# Redesigning a Minibinder Surface Against a Protein of Plasmid pARN4

The site considered here poses a mixed chemical problem. Greasy side chains lie beside lysines and arginines, with a few acidic residues set among them, and part of the surface is a β-strand whose backbone can pair with a strand from a partner. A binder must therefore bury hydrophobic surface, answer charges of both signs and keep its own strand in register. The target is a protein of plasmid pARN4, from Sulfolobaceae, and the sequence shown may be one domain of it. The binder is an 86-residue minibinder.

Structures and outcomes alike are computed, not measured, and whether any of these designs binds in reality is unknown.

Target sequence: MAEVSKLLIPGVTVSKMRSGKKEIYYVYLPLRFDKYLSHGKWSVTAITDQREILIGLRSLYKHGNYFILTLPISLKQIWEQYLGKEIDLILEKAA

Starting design: MSEAEKIAEEVVEELAEKLKKLLKDVKIKVKPNFKPGVLELVFHIEGEEKDIPKSHRRYKKFLKKFLEENKEKLKDFEVYIVIIIN

Backbone model:
């Protein structure tokens, strides 16, 4: 099967969880994208209704049945604005 | 192929034609992929990195409106979107 290295995932929901004193922002990726995704490093750009956010390299891995992507805490103010709301992501597989 | 699938293919062909008119800075193709109860719209976008996010915002607005306008023709399917950047 031809390997797709770059895709746009629309409509992922920003979520937050607390792990001890740490806040973790994340999205789950829809199962329909599983065949295009793999564990490893991916370059991530978030697209909101207002701007593009260059997140940079993030590890992509399965959490339960879903691939999960954590969002950088340094941009907490942005993720708080979008809690429970959808953003879009561009993912490009890093070597 | 069912009658519902034939109707959906016509809707997707109309969508493809309209997207070509809407988007000048990127090349976009859309094809249907049918599964039981599901219509997966597979988009292929080719363009420069600076053009893809803004084109996405433009076709995203258009696509939402287009699917709502055609919801009766697509009523037999849950519609999902997959977007691949070439």

In the starting model, binder strand 3 pairs with the target: I83 and I85 form backbone-to-backbone hydrogen bonds with target L8 and K6. Between them, I84 faces target V4 and Y36. Binder helix 2 supplies most of the polar contacts, with E49, R57 and K60 forming salt bridges to target K6, E52 and D88. Each variant below is compared with the template, the best design so far, and its mutations are kept only if it replaces that template.

## 1. Y59I + I85V

Y59, in helix 2 of the binder, only grazes target L8. I85, in strand 3, pairs with the backbone of target K6 and packs against target K6, L7 and I90. Both mutations install smaller aliphatic side chains.

The variant is expected to be a much weaker binder, and the template stands. The model does not settle on a trustworthy placement, so no new contacts can be read. Lost packing at the strand is a possible reason, but the two mutations cannot be separated.

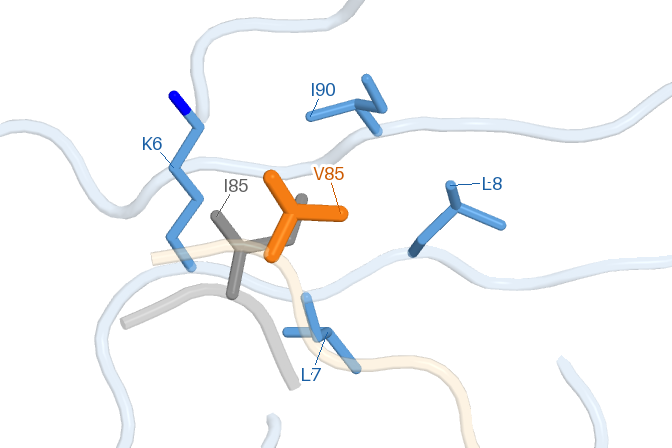
Close-up of I85V laid onto the earlier design's pose, with the old side chain in gray, the new one in orange and target residues K6, L7, L8 and I90 in blue. Each close-up shows one of several predicted models, with close polar atoms joined by dashes; the text counts only contacts that most of the models share.

## 2. R57F

R57 sits in helix 2 of the binder. Its side chain hydrogen-bonds to the backbone of target T48 and R51, forms a salt bridge with target E52, and packs against target I47 and R51. Phenylalanine keeps bulk but removes the charge.

The predicted effect is negative, and R57 stays. The new side chain has no reliable modelled position. A likely reason is that phenylalanine can neither neutralize E52 nor offer side-chain hydrogen bonds to the nearby backbone.

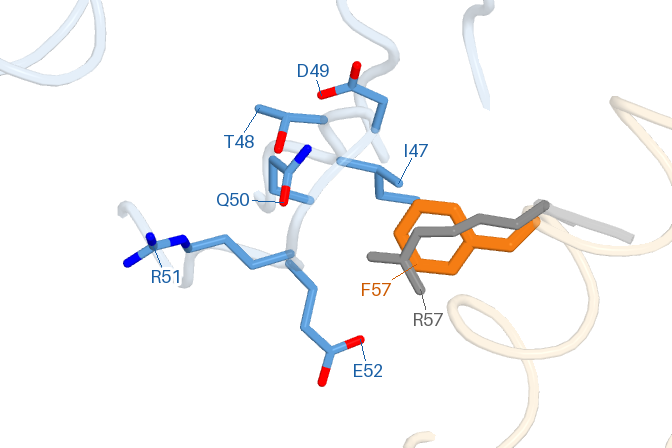
Close-up of R57F with target residues I47, T48, D49, Q50, R51 and E52.

## 3. E17K

E17 lies in helix 1 of the binder and makes no lasting contact with the target. The mutation reverses its charge.

It is predicted to be neutral, and the template is unchanged. K17 also finds no steady partner on the target, which fits a position outside the interface.

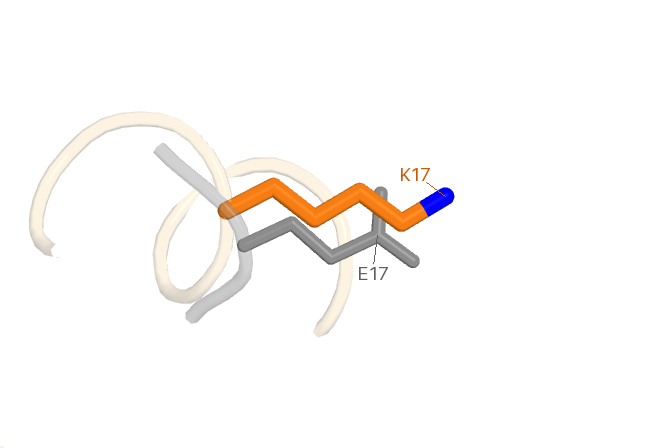
Close-up of E17K, where no target residue is close enough to be drawn.

## 4. H56K + I83Y

H56, in helix 2 of the binder, packs against target L8, I47 and D88 and hydrogen-bonds to D88. I83, in strand 3, pairs with the backbone of target L8 and packs on L8 and P10. The variant places a lysine at the first position and a large, partly polar aromatic at the second.

This combination is predicted to be strongly deleterious and is set aside. The complex has no dependable modelled arrangement, so the fate of each contact is unknown. Tyrosine may be too bulky for the place isoleucine fills, although H56K changes at the same time and could share the blame.

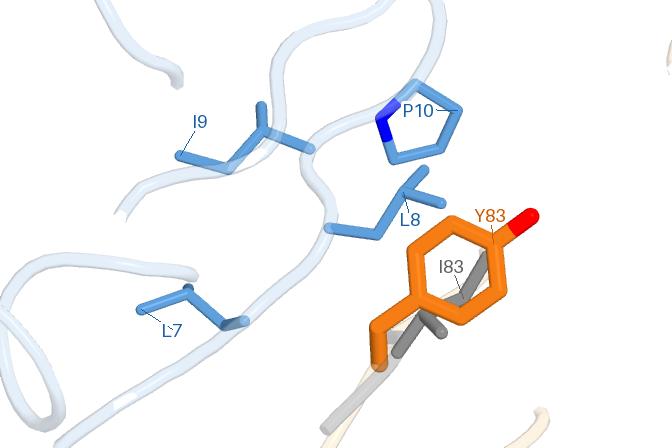
Close-up of I83Y laid onto the earlier design's pose, with target residues L7, L8, I9 and P10.

## 5. P53I + R58K

P53, in helix 2 of the binder, packs on target I47 and E52. R58, in the same helix, has no steady contact with the target. One mutation introduces a longer, branched aliphatic side chain; the other exchanges one positive charge for another.

The variant is expected to be a much stronger binder, and both mutations enter the template. I53 keeps the contacts with I47 and E52 and adds target I90, against which binder E49 now packs too. In exchange, H56 loses its packing on I47 and R57 its packing on R51. K58 remains without a partner. The added greasy surface at position 53 is the likelier source of the gain, but the pair is not tested apart.

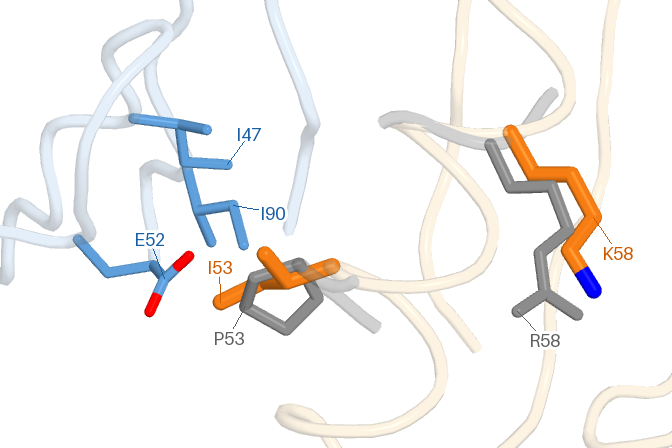
Close-up of P53I and R58K with target residues I47, E52 and I90.

## 6. R57Y + I83M

R57 still hydrogen-bonds through its side chain to the backbone of target T48 and R51 and pairs with target E52. I83 still pairs with the backbone of target L8 and packs on L8 and P10. Tyrosine offers an aromatic ring with a hydroxyl, and methionine a flexible, unbranched chain.

Together they are predicted to be deleterious, so the template keeps R57 and I83. Y57 packs on target I47 and D49 and retains a hydrogen bond to the backbone of T48, but the contacts with R51 and E52 are gone. M83 preserves the strand pairing and the packing on L8 while losing P10. Elsewhere, H56 regains I47 and E49 no longer packs on I90. Losing the positive charge opposite E52 may weigh most, though the design of the variant leaves this open.

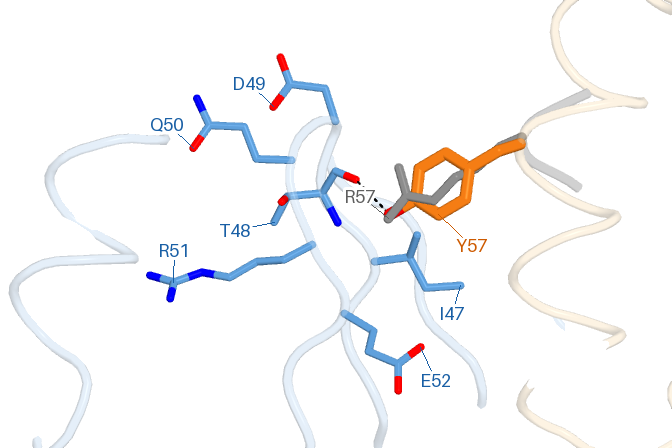
Close-up of R57Y with target residues I47, T48, D49, Q50, R51 and E52.

## 7. Y80G

Y80 opens the contact region of strand 3 in the binder and packs on target R32. Glycine removes the whole side chain.

The predicted effect is positive, and G80 joins the template. The contacts do not explain why: G80 merely brushes R32, binder E40 loses its salt bridge with target K35, and R57 loses its hydrogen bond to the backbone of R51. The aromatic contact with R32 is evidently dispensable in the model.

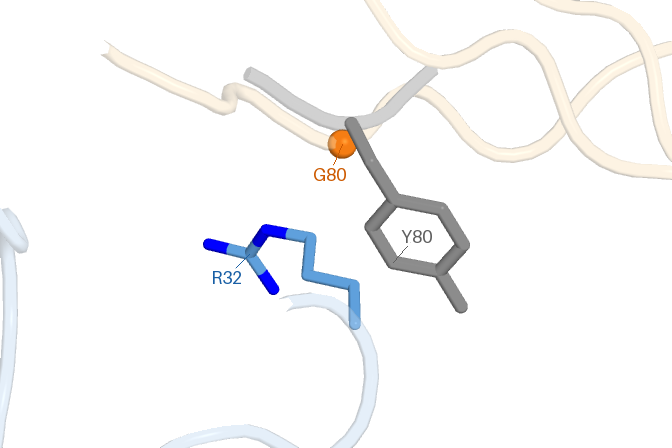
Close-up of Y80G with target residue R32.

## 8. E40D + I52L + R57K

E40, in strand 2 of the binder, now makes only slight contact with target R32. I52, in helix 2, grazes target L8. R57 hydrogen-bonds to the backbone of T48 and pairs with E52. All three mutations are conservative in character.

The variant is nevertheless expected to be a much weaker binder, and none of them is retained. D40 gains a salt bridge with R32, and K57 keeps the one with E52. However, K57 loses the hydrogen bond to T48, L52 loses touch with the target, and the backbone hydrogen bond from binder I81 to R32 disappears. Lysine matches arginine's charge but has fewer hydrogen-bonding groups, which may contribute; the size of the drop cannot be assigned to one mutation.

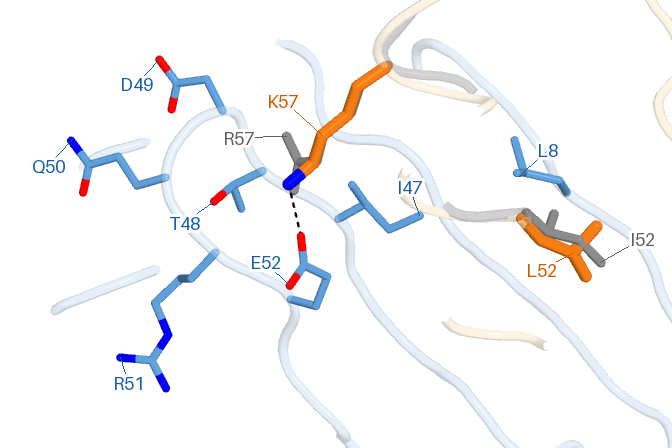
Close-up of R57K and I52L with target residues L8, I47, T48, D49, Q50, R51 and E52.

## 9. A16G

A16 lies in helix 1 of the binder, without a steady target contact. Glycine trims away its methyl group.

The mutation is predicted to be neutral, and A16 remains. Glycine often loosens helices, but no such cost appears here, and the target contacts are unaltered.

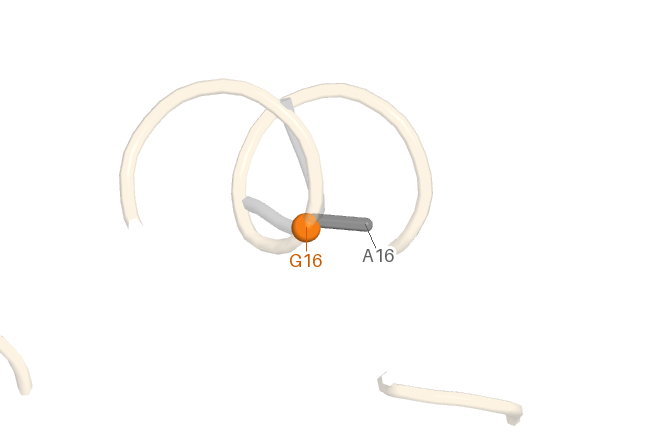
Close-up of A16G, where no target residue is close enough to be drawn.

## 10. E40V + K60Q + G80A

E40 touches target R32 only lightly, as does G80. K60, in helix 2 of the binder, forms a salt bridge with target D88. The variant removes the charge at positions 40 and 60 and adds a methyl group at position 80.

Its predicted effect is negative, and the template does not change. V40 has no steady contact, A80 still only skims R32, and Q60 makes weak contact with P10 and D88. Glutamine is neutral and cannot replace the salt bridge, a plausible but unisolated reason.

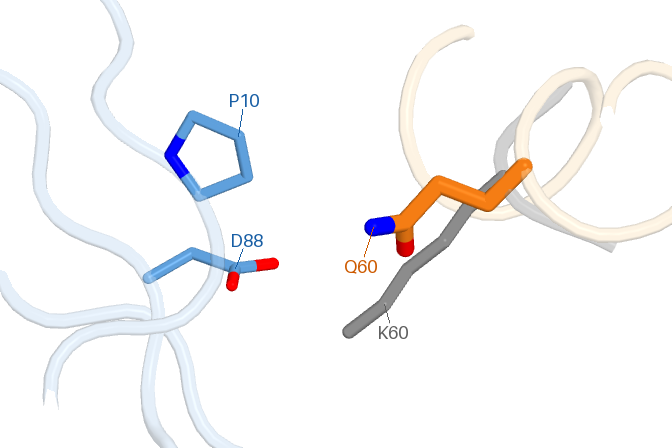
Close-up of K60Q with target residues P10 and D88.

## 11. E40Y + E49F + I85Q

E40 again has only its light contact with R32. E49, in helix 2 of the binder, pairs with target K6 and packs on I90. I85 pairs with the backbone of K6 and packs on K6, L7 and I90. The variant puts aromatics at the two acidic positions and a polar amide at the greasy one.

It is predicted to be strongly deleterious, and the template carries on. No firm placement emerges from the model. Phenylalanine cannot answer the charge of K6, and glutamine is a poor match for I90; either could matter.

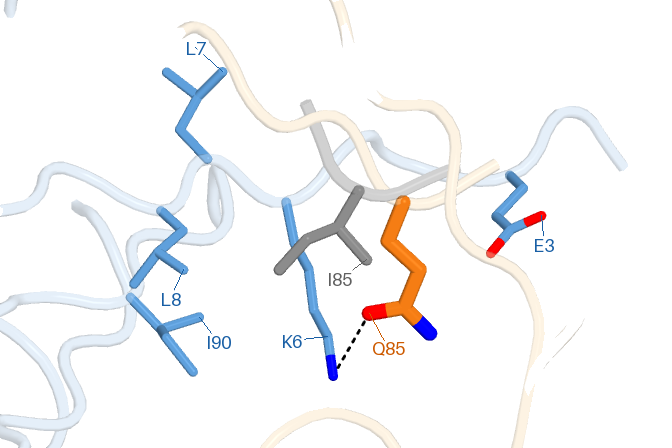
Close-up of I85Q with target residues E3, K6, L7, L8 and I90.

## 12. L22M + L41I + S55A

L22 in helix 1, L41 in strand 2 and S55 in helix 2 of the binder all lack steady target contacts. The first two mutations exchange one hydrophobic side chain for another, and the third removes a hydroxyl.

The combination is predicted to be beneficial, and all three mutations are carried forward. None of the new residues touches the target steadily. The one gain among the contacts is indirect: R57 recovers its hydrogen bond to the backbone of R51. The contacts give no fuller explanation, and no single mutation can be credited.

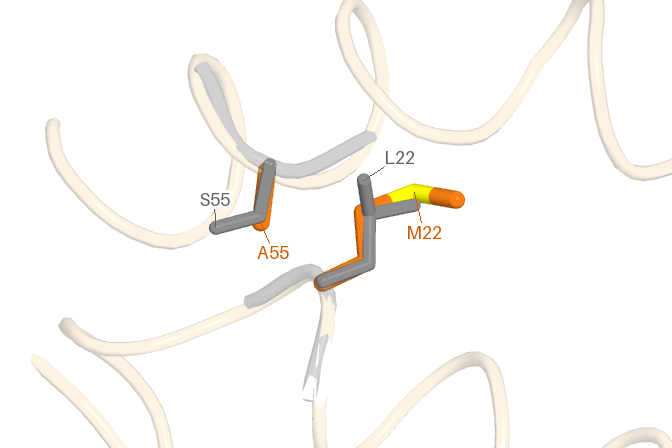
Close-up of L22M and S55A, where no target residue is close enough to be drawn.

## 13. E49Y + I81V

E49 pairs with target K6 and packs on I90. I81, in strand 3 of the binder, hydrogen-bonds through its backbone to R32. Tyrosine exchanges charge for an aromatic ring, while valine is a slightly smaller isoleucine.

The variant is expected to be a weaker binder, and E49 and I81 stay. Y49 packs on K6 and I90 and gains a hydrogen bond to target T45, and V81 keeps its backbone bond to R32. What vanishes is the salt bridge with K6, the likeliest cost.

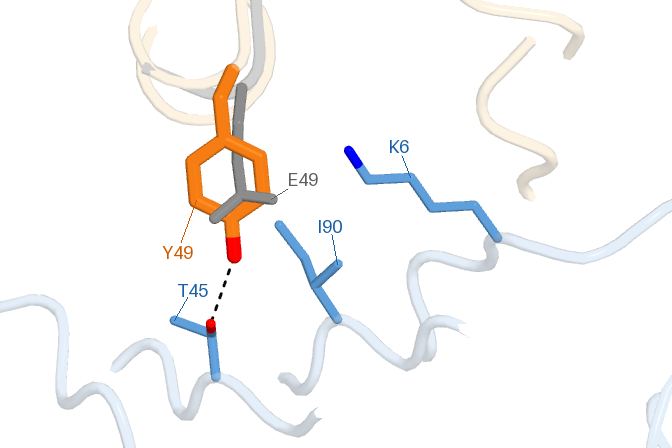
Close-up of E49Y with target residues K6, T45 and I90.

## 14. E49G + K60R + I84R

E49 has the same contacts with K6 and I90, K60 pairs with D88, and I84, in strand 3 of the binder, packs on target V4 and Y36. The mutations erase one side chain, swap one positive charge for another and put a charge in a greasy position.

The predicted effect is strongly negative, and the template persists. The modelled pose is too uncertain to show what replaces the old contacts. A charged arginine suits the V4 contact poorly, but the loss of E49 may count as well.

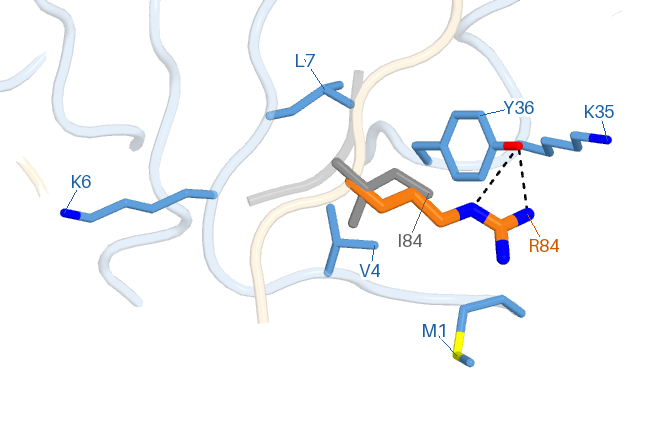
Close-up of I84R with target residues M1, V4, K6, L7, K35 and Y36.

## 15. I83L + I84L + I85R

These neighbors form the core of strand 3 in the binder. I83 pairs with L8 and packs on L8 and P10, I84 packs on V4 and Y36, and I85 pairs with K6 and packs on K6 and I90. Two become leucine and one arginine.

The variant is predicted to be strongly deleterious and is not adopted. Its placement on the target is unreliable. R85 would bring a positive charge towards K6, a probable source of repulsion, although the leucines are not excluded.

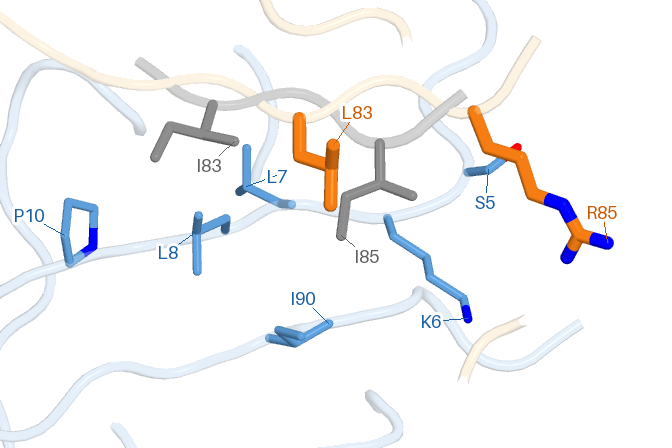
Close-up of I85R and I83L with target residues S5, K6, L7, L8, P10 and I90.

## 16. E49I + H56S + I84L

E49 pairs with K6 and packs on I90. H56 packs on L8 and D88 and hydrogen-bonds to D88. I84 packs on V4 and Y36. The mutations make position 49 greasy, shorten position 56 and reshape position 84.

This is expected to be a much weaker binder, and the template holds. I49 still packs on K6 and I90, and L84 on V4 and Y36. S56, however, barely reaches L8 and has no bond to D88, and I85 loses its packing on I90. A new contact between I81 and P10 does not compensate. The missing polar links to K6 and D88 offer a reasonable, shared explanation.

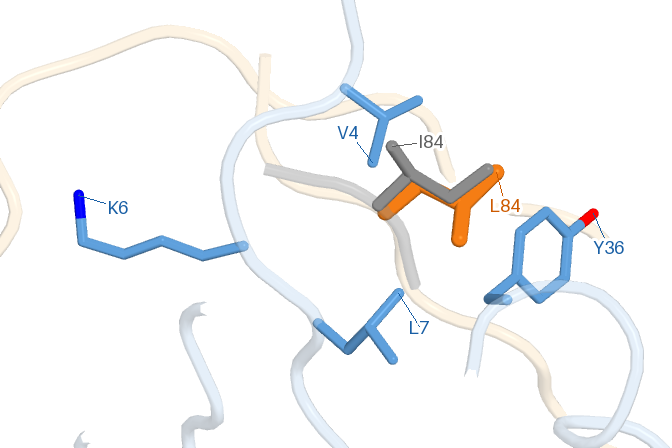
Close-up of I84L with target residues V4, K6, L7 and Y36.

## 17. I85V

I85 pairs with the backbone of K6 and packs on K6 and I90. This time the shortening to valine stands alone.

It is predicted to be deleterious, and I85 is kept. V85 retains the backbone pairing and the packing on K6 but no longer packs on I90, probably because its side chain is smaller.

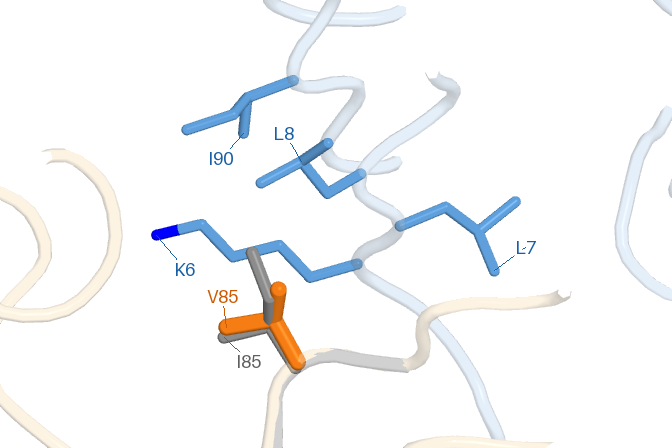
Close-up of I85V with target residues K6, L7, L8 and I90.

## The resulting design

The best design overall is the template that emerges from variant 12. It carries P53I, R58K, Y80G, L22M, L41I and S55A, and is predicted to be a far stronger binder than the starting design.

Final design: MSEAEKIAEEVVEELAEKLKKMLKDVKIKVKPNFKPGVLEIVFHIEGEEKDIIKAHRKYKKFLKKFLEENKEKLKDFEVGIVIIIN

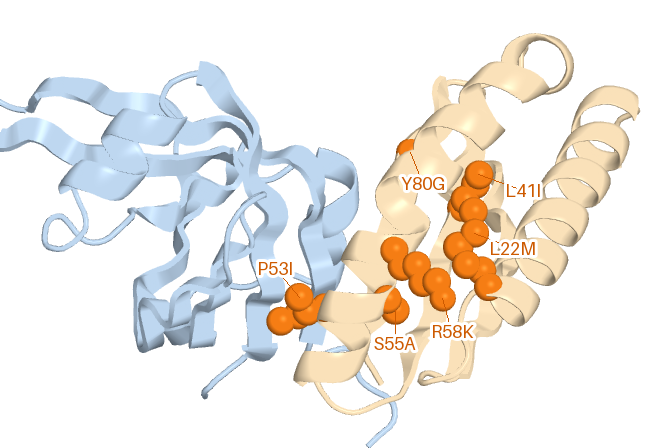
The whole final complex, with the target in pale blue, the binder in pale orange and the side chains that differ from the start as orange spheres.

## What this target wants from a binder

The predictions favor a greasy strand 3 that pairs with the target. Position 85 has the clearest case: isoleucine reaches I90, and valine alone is already worse. Isoleucine is also the best-supported choice at positions 83 and 84, though every alternative there is tested in company; leucine at 84 even keeps its contacts. Polar or charged side chains at 84 and 85 appear only in variants predicted to fare far worse.

Helix 2 should supply charge where the target offers its opposite. Arginine at position 57 suits E52 and the neighboring backbone, and its loss to phenylalanine is harmful by itself. Glutamate at 49 facing K6, a positive residue at 60 facing D88, and histidine at 56 are favored more tentatively, because their replacements always come with other mutations. Position 53 appears to want an aliphatic side chain that reaches I47 and I90.

Bulk next to R32 is not required: glycine at position 80 is predicted to be better than tyrosine. Away from the interface, E17K and A16G change nothing noticeable, yet the gain from L22M + L41I + S55A shows that positions without contacts can still matter in the predictions, for reasons the contacts do not reveal.